# Side-chain chemistry at a nanobody–cullin interface

A surface that mixes charged and nonpolar side chains poses a double problem: a binder must cover the nonpolar atoms without leaving buried charges unpaired. The target here, a Mycolicibacterium protein annotated as cullin, an E3 ubiquitin ligase subunit, presents such a surface across a helix and the neighbouring loop and strand.

Target sequence: MDALMNARPFSTEDVALLAKRYRGARGLQRLRTALPLVDGGAESPRETWLRLLFVDAGLPYPTTQYVVLDESGRYVRRLDMVWEEFRVGAEYDGEQHLTSRGQYVLDVQVSRVLQRLGWHVIHVIKEDWPTEVVAEARTALLARGWRPRK

Starting nanobody (VHH) sequence: QVQLQESGGGLEQAGDSLRLSCAASGLTLSDNAMGWFRQAPGKEREFVAYINRRGRFTYYTNSVKGRFTISRDNAKNTVYLQMNSLKPEDTAVYYCARASDVYEVDEEEEYDYWGQGTQVTVSS

All complexes are modelled, and all binding outcomes are predicted from them rather than measured. Numbering is sequential along each chain and follows no antibody scheme.

Initially, binder Arg53, Arg54 and Arg56 in CDR2 form salt bridges with an acidic patch comprising target Asp128, Glu132 and Glu136. Binder Phe57 and Tyr59 meet target Thr139, while Tyr103 and Glu104 in CDR3 meet target Arg138. Each mutant is made from, and compared with, the baseline, meaning the best design so far.

## N52D+Y103R

Following N52D+Y103R, the target is predicted to be bound far worse than by the baseline. Binder Asn52 only grazes target Glu132, whereas binder Tyr103 packs against target Val134 and Arg138 and hydrogen-bonds to Arg138 and the Ala57 backbone. The mutant cannot be placed reliably. Both mutations may bring like charges together, but their effects cannot be separated.

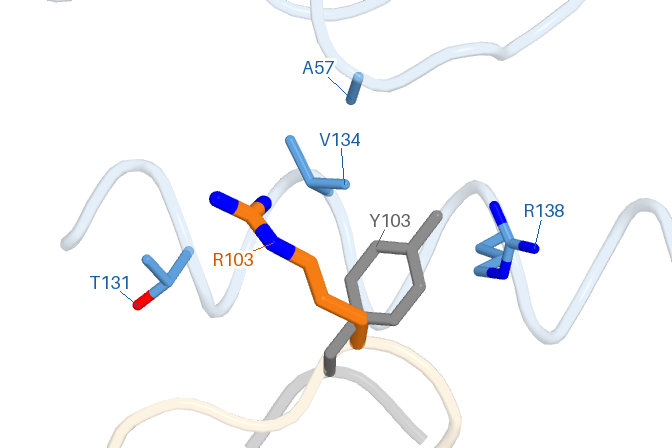
Y103R near target Ala57, Val134 and Arg138, with the old side chain gray, the new one orange and target residues blue. Here and below, any dashes link polar atoms that lie close in one sampled model; the text goes by what most predictions agree on, which may be fewer bonds.

## N52Q+Y59E

One would expect the N52Q+Y59E mutant to bind more weakly than the baseline. It lengthens an amide beside target Glu132 and replaces the ring resting on target Thr139 with a carboxylate. Lost packing is a plausible cause, although the mutant's geometry is uncertain and neither mutation is isolated.

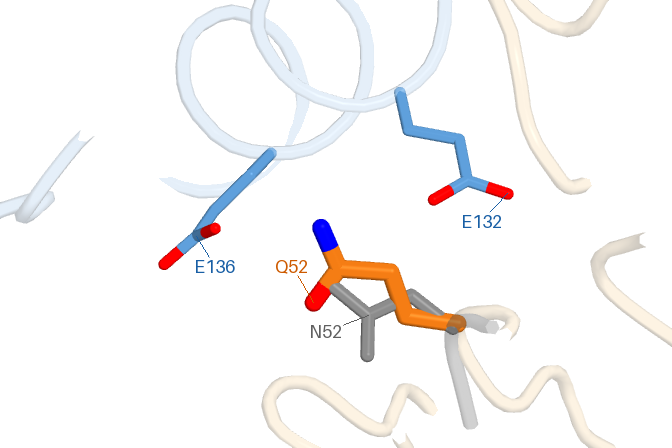
N52Q beside target Glu132 and Glu136.

## A33G

The A33G mutant is predicted to engage the target far less strongly than the baseline does. Binder Ala33 in CDR1 makes only marginal contact with target Glu132, too little to explain the loss, and the mutant yields no dependable complex. Glycine may make the loop too flexible.

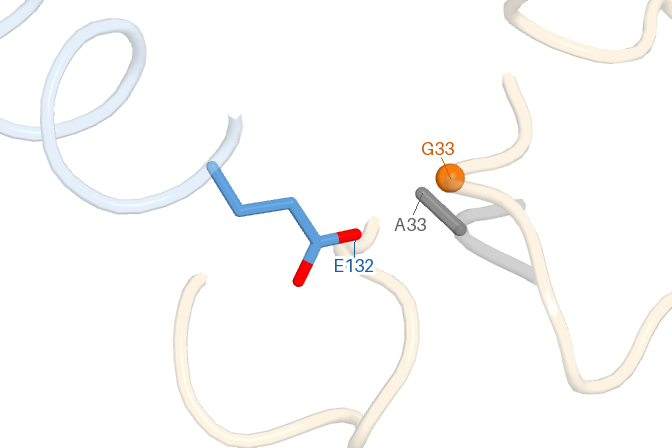
A33G beside target Glu132.

## N52H+R53A

The sequence containing N52H+R53A is computed to bind far more loosely, with no well-defined orientation. Binder Arg53 lies against target Trp129 and Glu132 and forms a salt bridge with the latter. Alanine has neither the reach nor the charge for this role, though histidine at binder position 52 may also contribute.

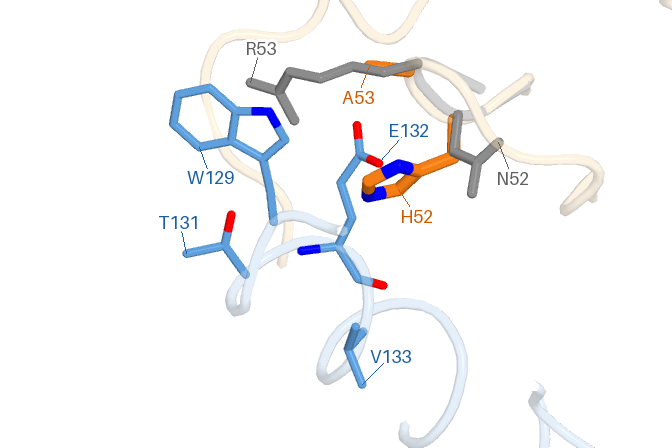
N52H+R53A laid onto the baseline pose, near target Trp129 and Glu132.

## E104Y

Of the baseline and the E104Y mutant, the better predicted binder is the mutant, which becomes the new baseline. Binder Glu104 pairs with target Arg138; tyrosine gives up that salt bridge but keeps the packing and also reaches target Leu142. Elsewhere, binder Val105 gains contact with target Thr139, binder Arg56 loses its salt bridges, and binder Tyr103 leaves target Val134. Broader nonpolar coverage of the helix apparently outweighs these losses.

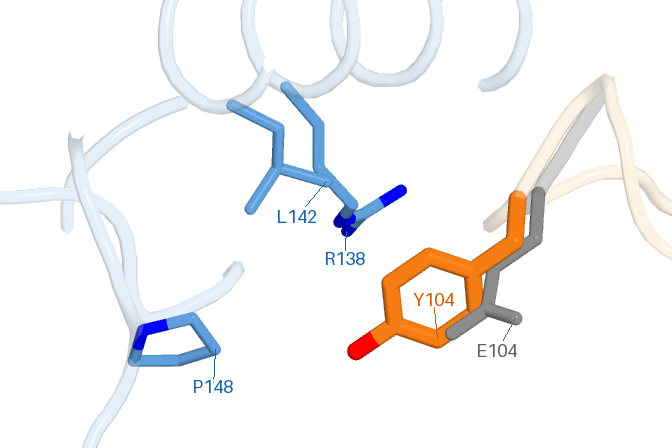
E104Y near target Arg138, Leu142 and Pro148.

## Y104A

Introducing Y104A greatly decreases predicted affinity and leaves the binding mode unresolved. A methyl group is unlikely to span target Arg138 and Leu142 as the ring does. This suggests that tyrosine contributes through its own packing, beyond simply removing an acid.

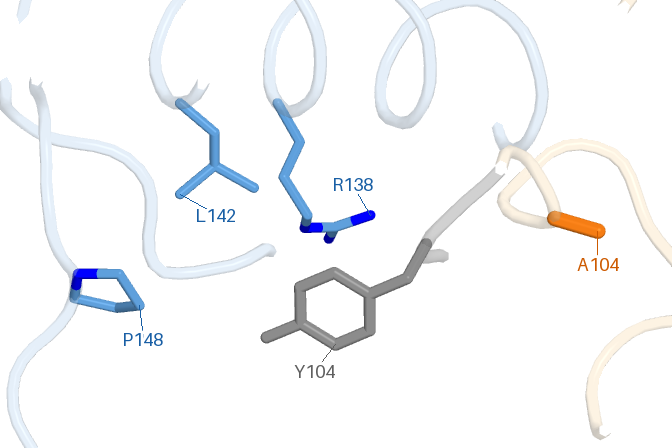
Y104A laid onto the baseline pose, near target Arg138 and Leu142.

## A33M

Following A33M, the target is predicted to be bound better than by the baseline, and the mutation is carried forward. Where alanine merely brushes target Glu132, methionine packs against it. The flexible, uncharged side chain probably fills space beside the glutamate's methylene groups, consistent with the order glycine, alanine, methionine from worst to best.

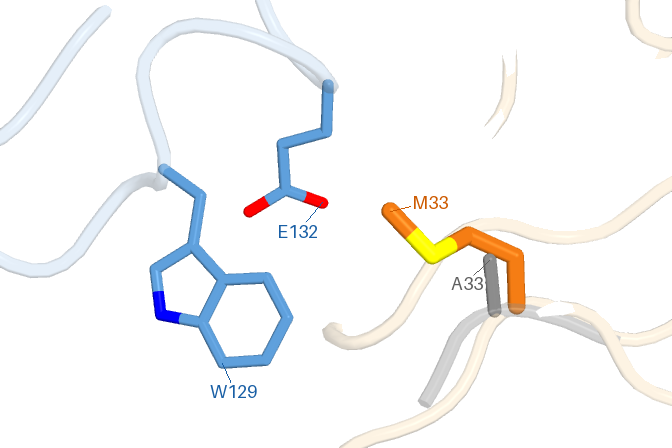
A33M near target Trp129 and Glu132.

## F57L+S100T

One would expect the F57L+S100T mutant to bind far more weakly than the baseline. Binder Phe57 spans target His120, Glu136 and Thr139, while binder Ser100 scarcely reaches target Trp129. No trustworthy complex emerges. Leucine may cover the surface poorly, or the branched threonine may disturb CDR3.

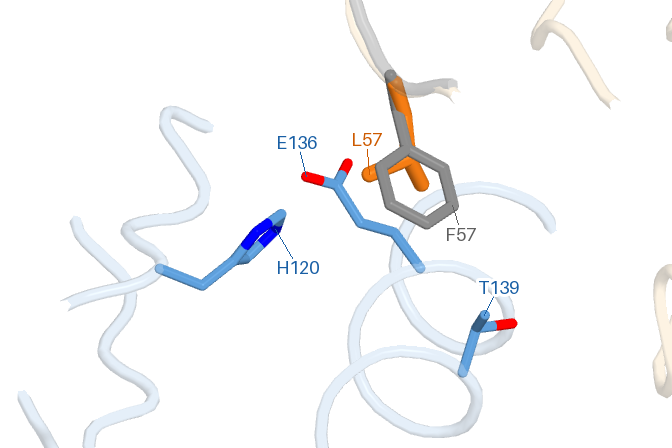
F57L laid onto the baseline pose, near target His120, Glu136 and Thr139.

## Y59N

The Y59N mutant is modelled as engaging the target far less strongly than the baseline does. Its placement is uncertain, but a short polar amide probably cannot replace the ring lying on target Thr139. The earlier mutant containing Y59E fits this reading.

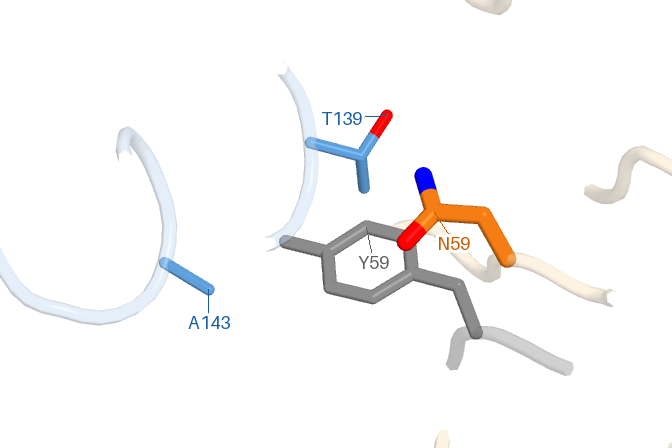
Y59N near target Thr139 and Ala143.

## F57R

The sequence containing F57R is predicted to bind far more loosely. Although target Glu136 offers a possible charge partner, the mutant finds no convincing orientation. The surface formed by target His120, Glu136 and Thr139 seems to prefer a flat, neutral ring.

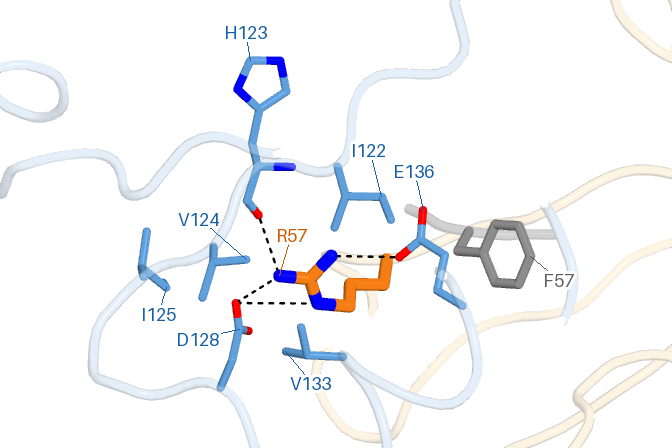
F57R with target His123, Ile125, Asp128 and Glu136.

## Y103F

Of the baseline and the Y103F mutant, neither is clearly the better predicted binder, so tyrosine stays. By this stage binder Tyr103 packs against target Arg138 and hydrogen-bonds to it through the binder backbone. Phenylalanine preserves both interactions, suggesting that the hydroxyl is dispensable.

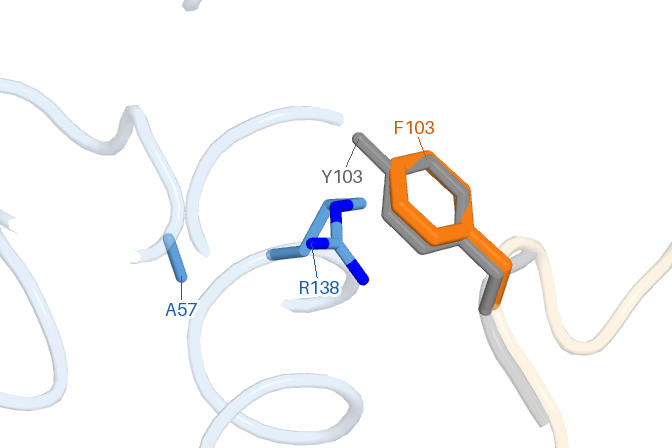
Y103F near target Ala57 and Arg138.

## V105I

Introducing V105I leaves predicted affinity about unchanged, and the baseline stands. Both branched side chains rest on target Thr139, and the extra carbon finds no new partner.

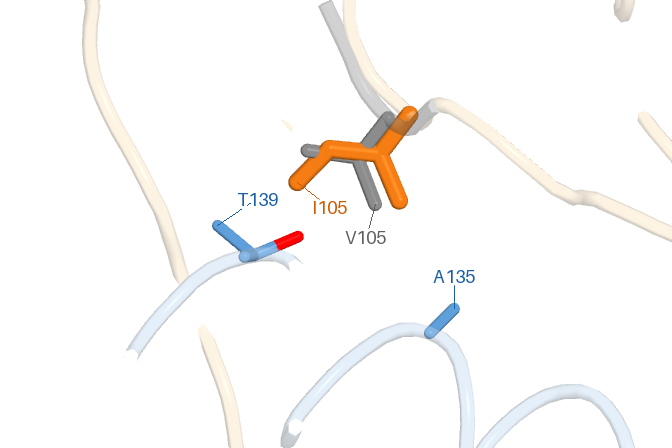
V105I near target Ala135 and Thr139.

## Y59W

Following Y59W, the target is expected to be bound about as well as by the baseline, which is retained. Tryptophan keeps the contact with target Thr139 and extends to Ala143. Either aromatic ring appears sufficient, with no evident benefit from the added contact.

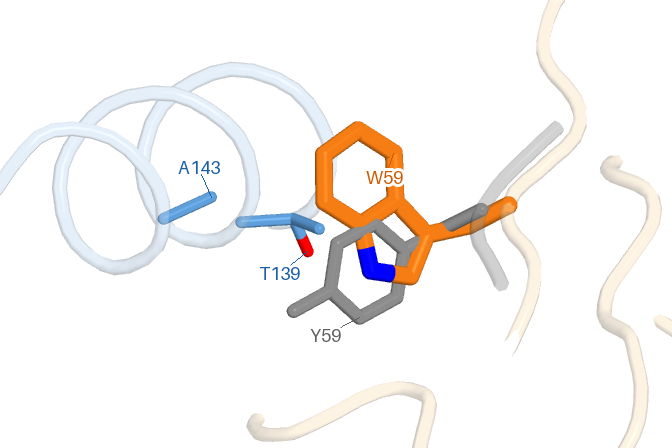
Y59W near target Thr139 and Ala143.

## D31Y

One would expect the D31Y mutant to bind more weakly than the baseline. Binder Asp31 in CDR1 only skims target Trp129, whereas tyrosine packs against it. The contacts therefore do not explain the decline.

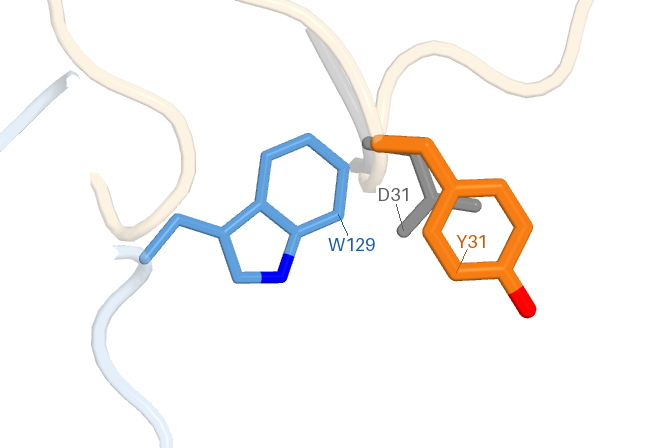
D31Y beside target Trp129.

## V102Y

The V102Y mutant is predicted to engage the target far less strongly than the baseline does. Binder Val102 lightly touches target Thr131 and Ala135. Tyrosine packs against Thr131 and makes a backbone hydrogen bond to target Arg138, but binder Asp101 loses both its hydrogen bond and its packing with Thr131. The bulky ring may displace this neighbour.

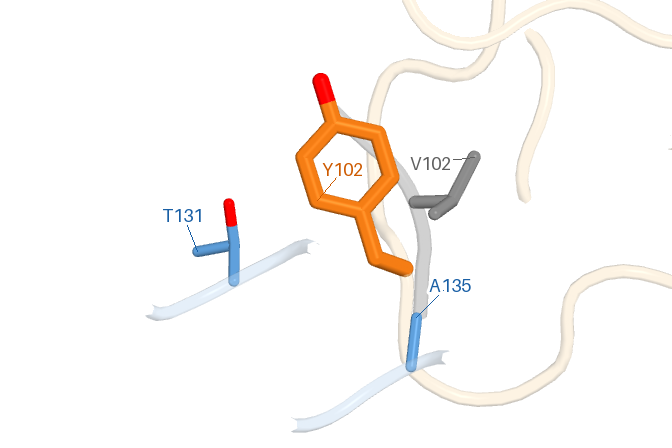
V102Y near target Thr131 and Ala135.

## V102I+Y103F

The sequence containing V102I+Y103F is computed to bind more tightly, and both mutations are kept. Binder Ile102 gains a backbone hydrogen bond to target Thr131, while binder Asp101 loses its packing there but retains its hydrogen bond. Binder Phe103 maintains the interactions with target Arg138. Because Y103F alone is about neutral, isoleucine probably supplies the gain, perhaps by adjusting the loop, although the two may cooperate.

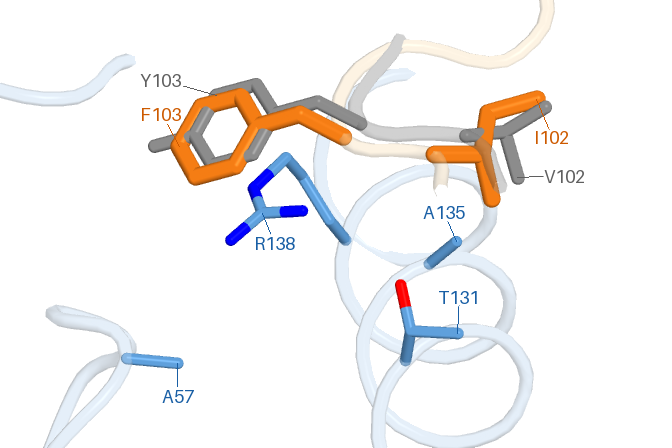
V102I+Y103F near target Thr131, Ala135 and Arg138.

## S100I+V105H

Of the baseline and the S100I+V105H mutant, the better predicted binder is the baseline by a wide margin. The mutant cannot be positioned with confidence. Isoleucine adds bulk where serine just reaches target Trp129, and histidine puts a polar ring where valine meets target Thr139. Either could be responsible.

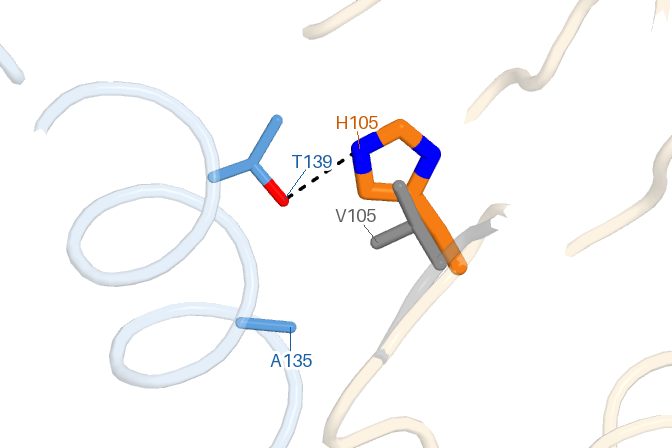
V105H near target Ala135 and Thr139.

## A33M+V102I+Y103F+E104Y

The best design carries these four mutations. It is predicted to bind far better than the starting nanobody, and its interface is modelled with confidence.

Final sequence: QVQLQESGGGLEQAGDSLRLSCAASGLTLSDNMMGWFRQAPGKEREFVAYINRRGRFTYYTNSVKGRFTISRDNAKNTVYLQMNSLKPEDTAVYYCARASDIFYVDEEEEYDYWGQGTQVTVSS

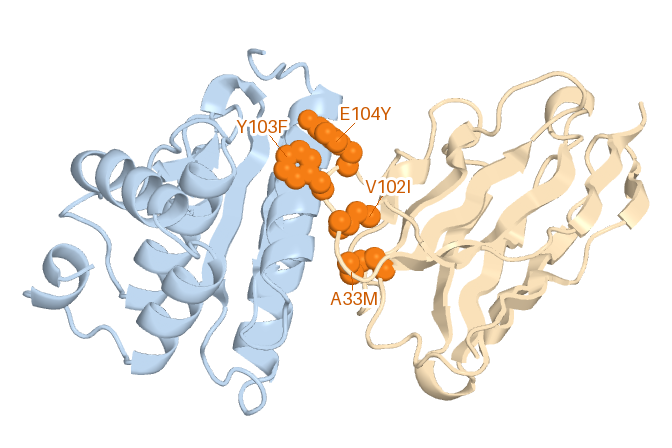
The final complex, with the target pale blue, the binder pale orange and the side chains that differ from the start as orange spheres.

Around the target's acidic patch, the predictions favor a binder that keeps Arg53 and Arg54 opposite target Glu132 and Asp128 and adds methionine at position 33, although neither arginine is tested alone. Along the helix, they favor aromatic rings at binder positions 57, 59, 103 and 104, covering target Glu136, Arg138, Thr139 and Leu142. Binder position 59 accepts tyrosine or tryptophan, and 103 accepts tyrosine or phenylalanine. Branched aliphatic side chains suit binder positions 102 and 105, with the hydrogen bond from binder Asp101 to target Thr131 preserved.

The predictions disfavor small or charged replacements for the binder's rings, glycine at 33, and tyrosine at 31 or 102 despite the added contacts. Mutations at binder Asn52 and Ser100 also warrant caution, though they appear only in pairs and their own effects remain unknown.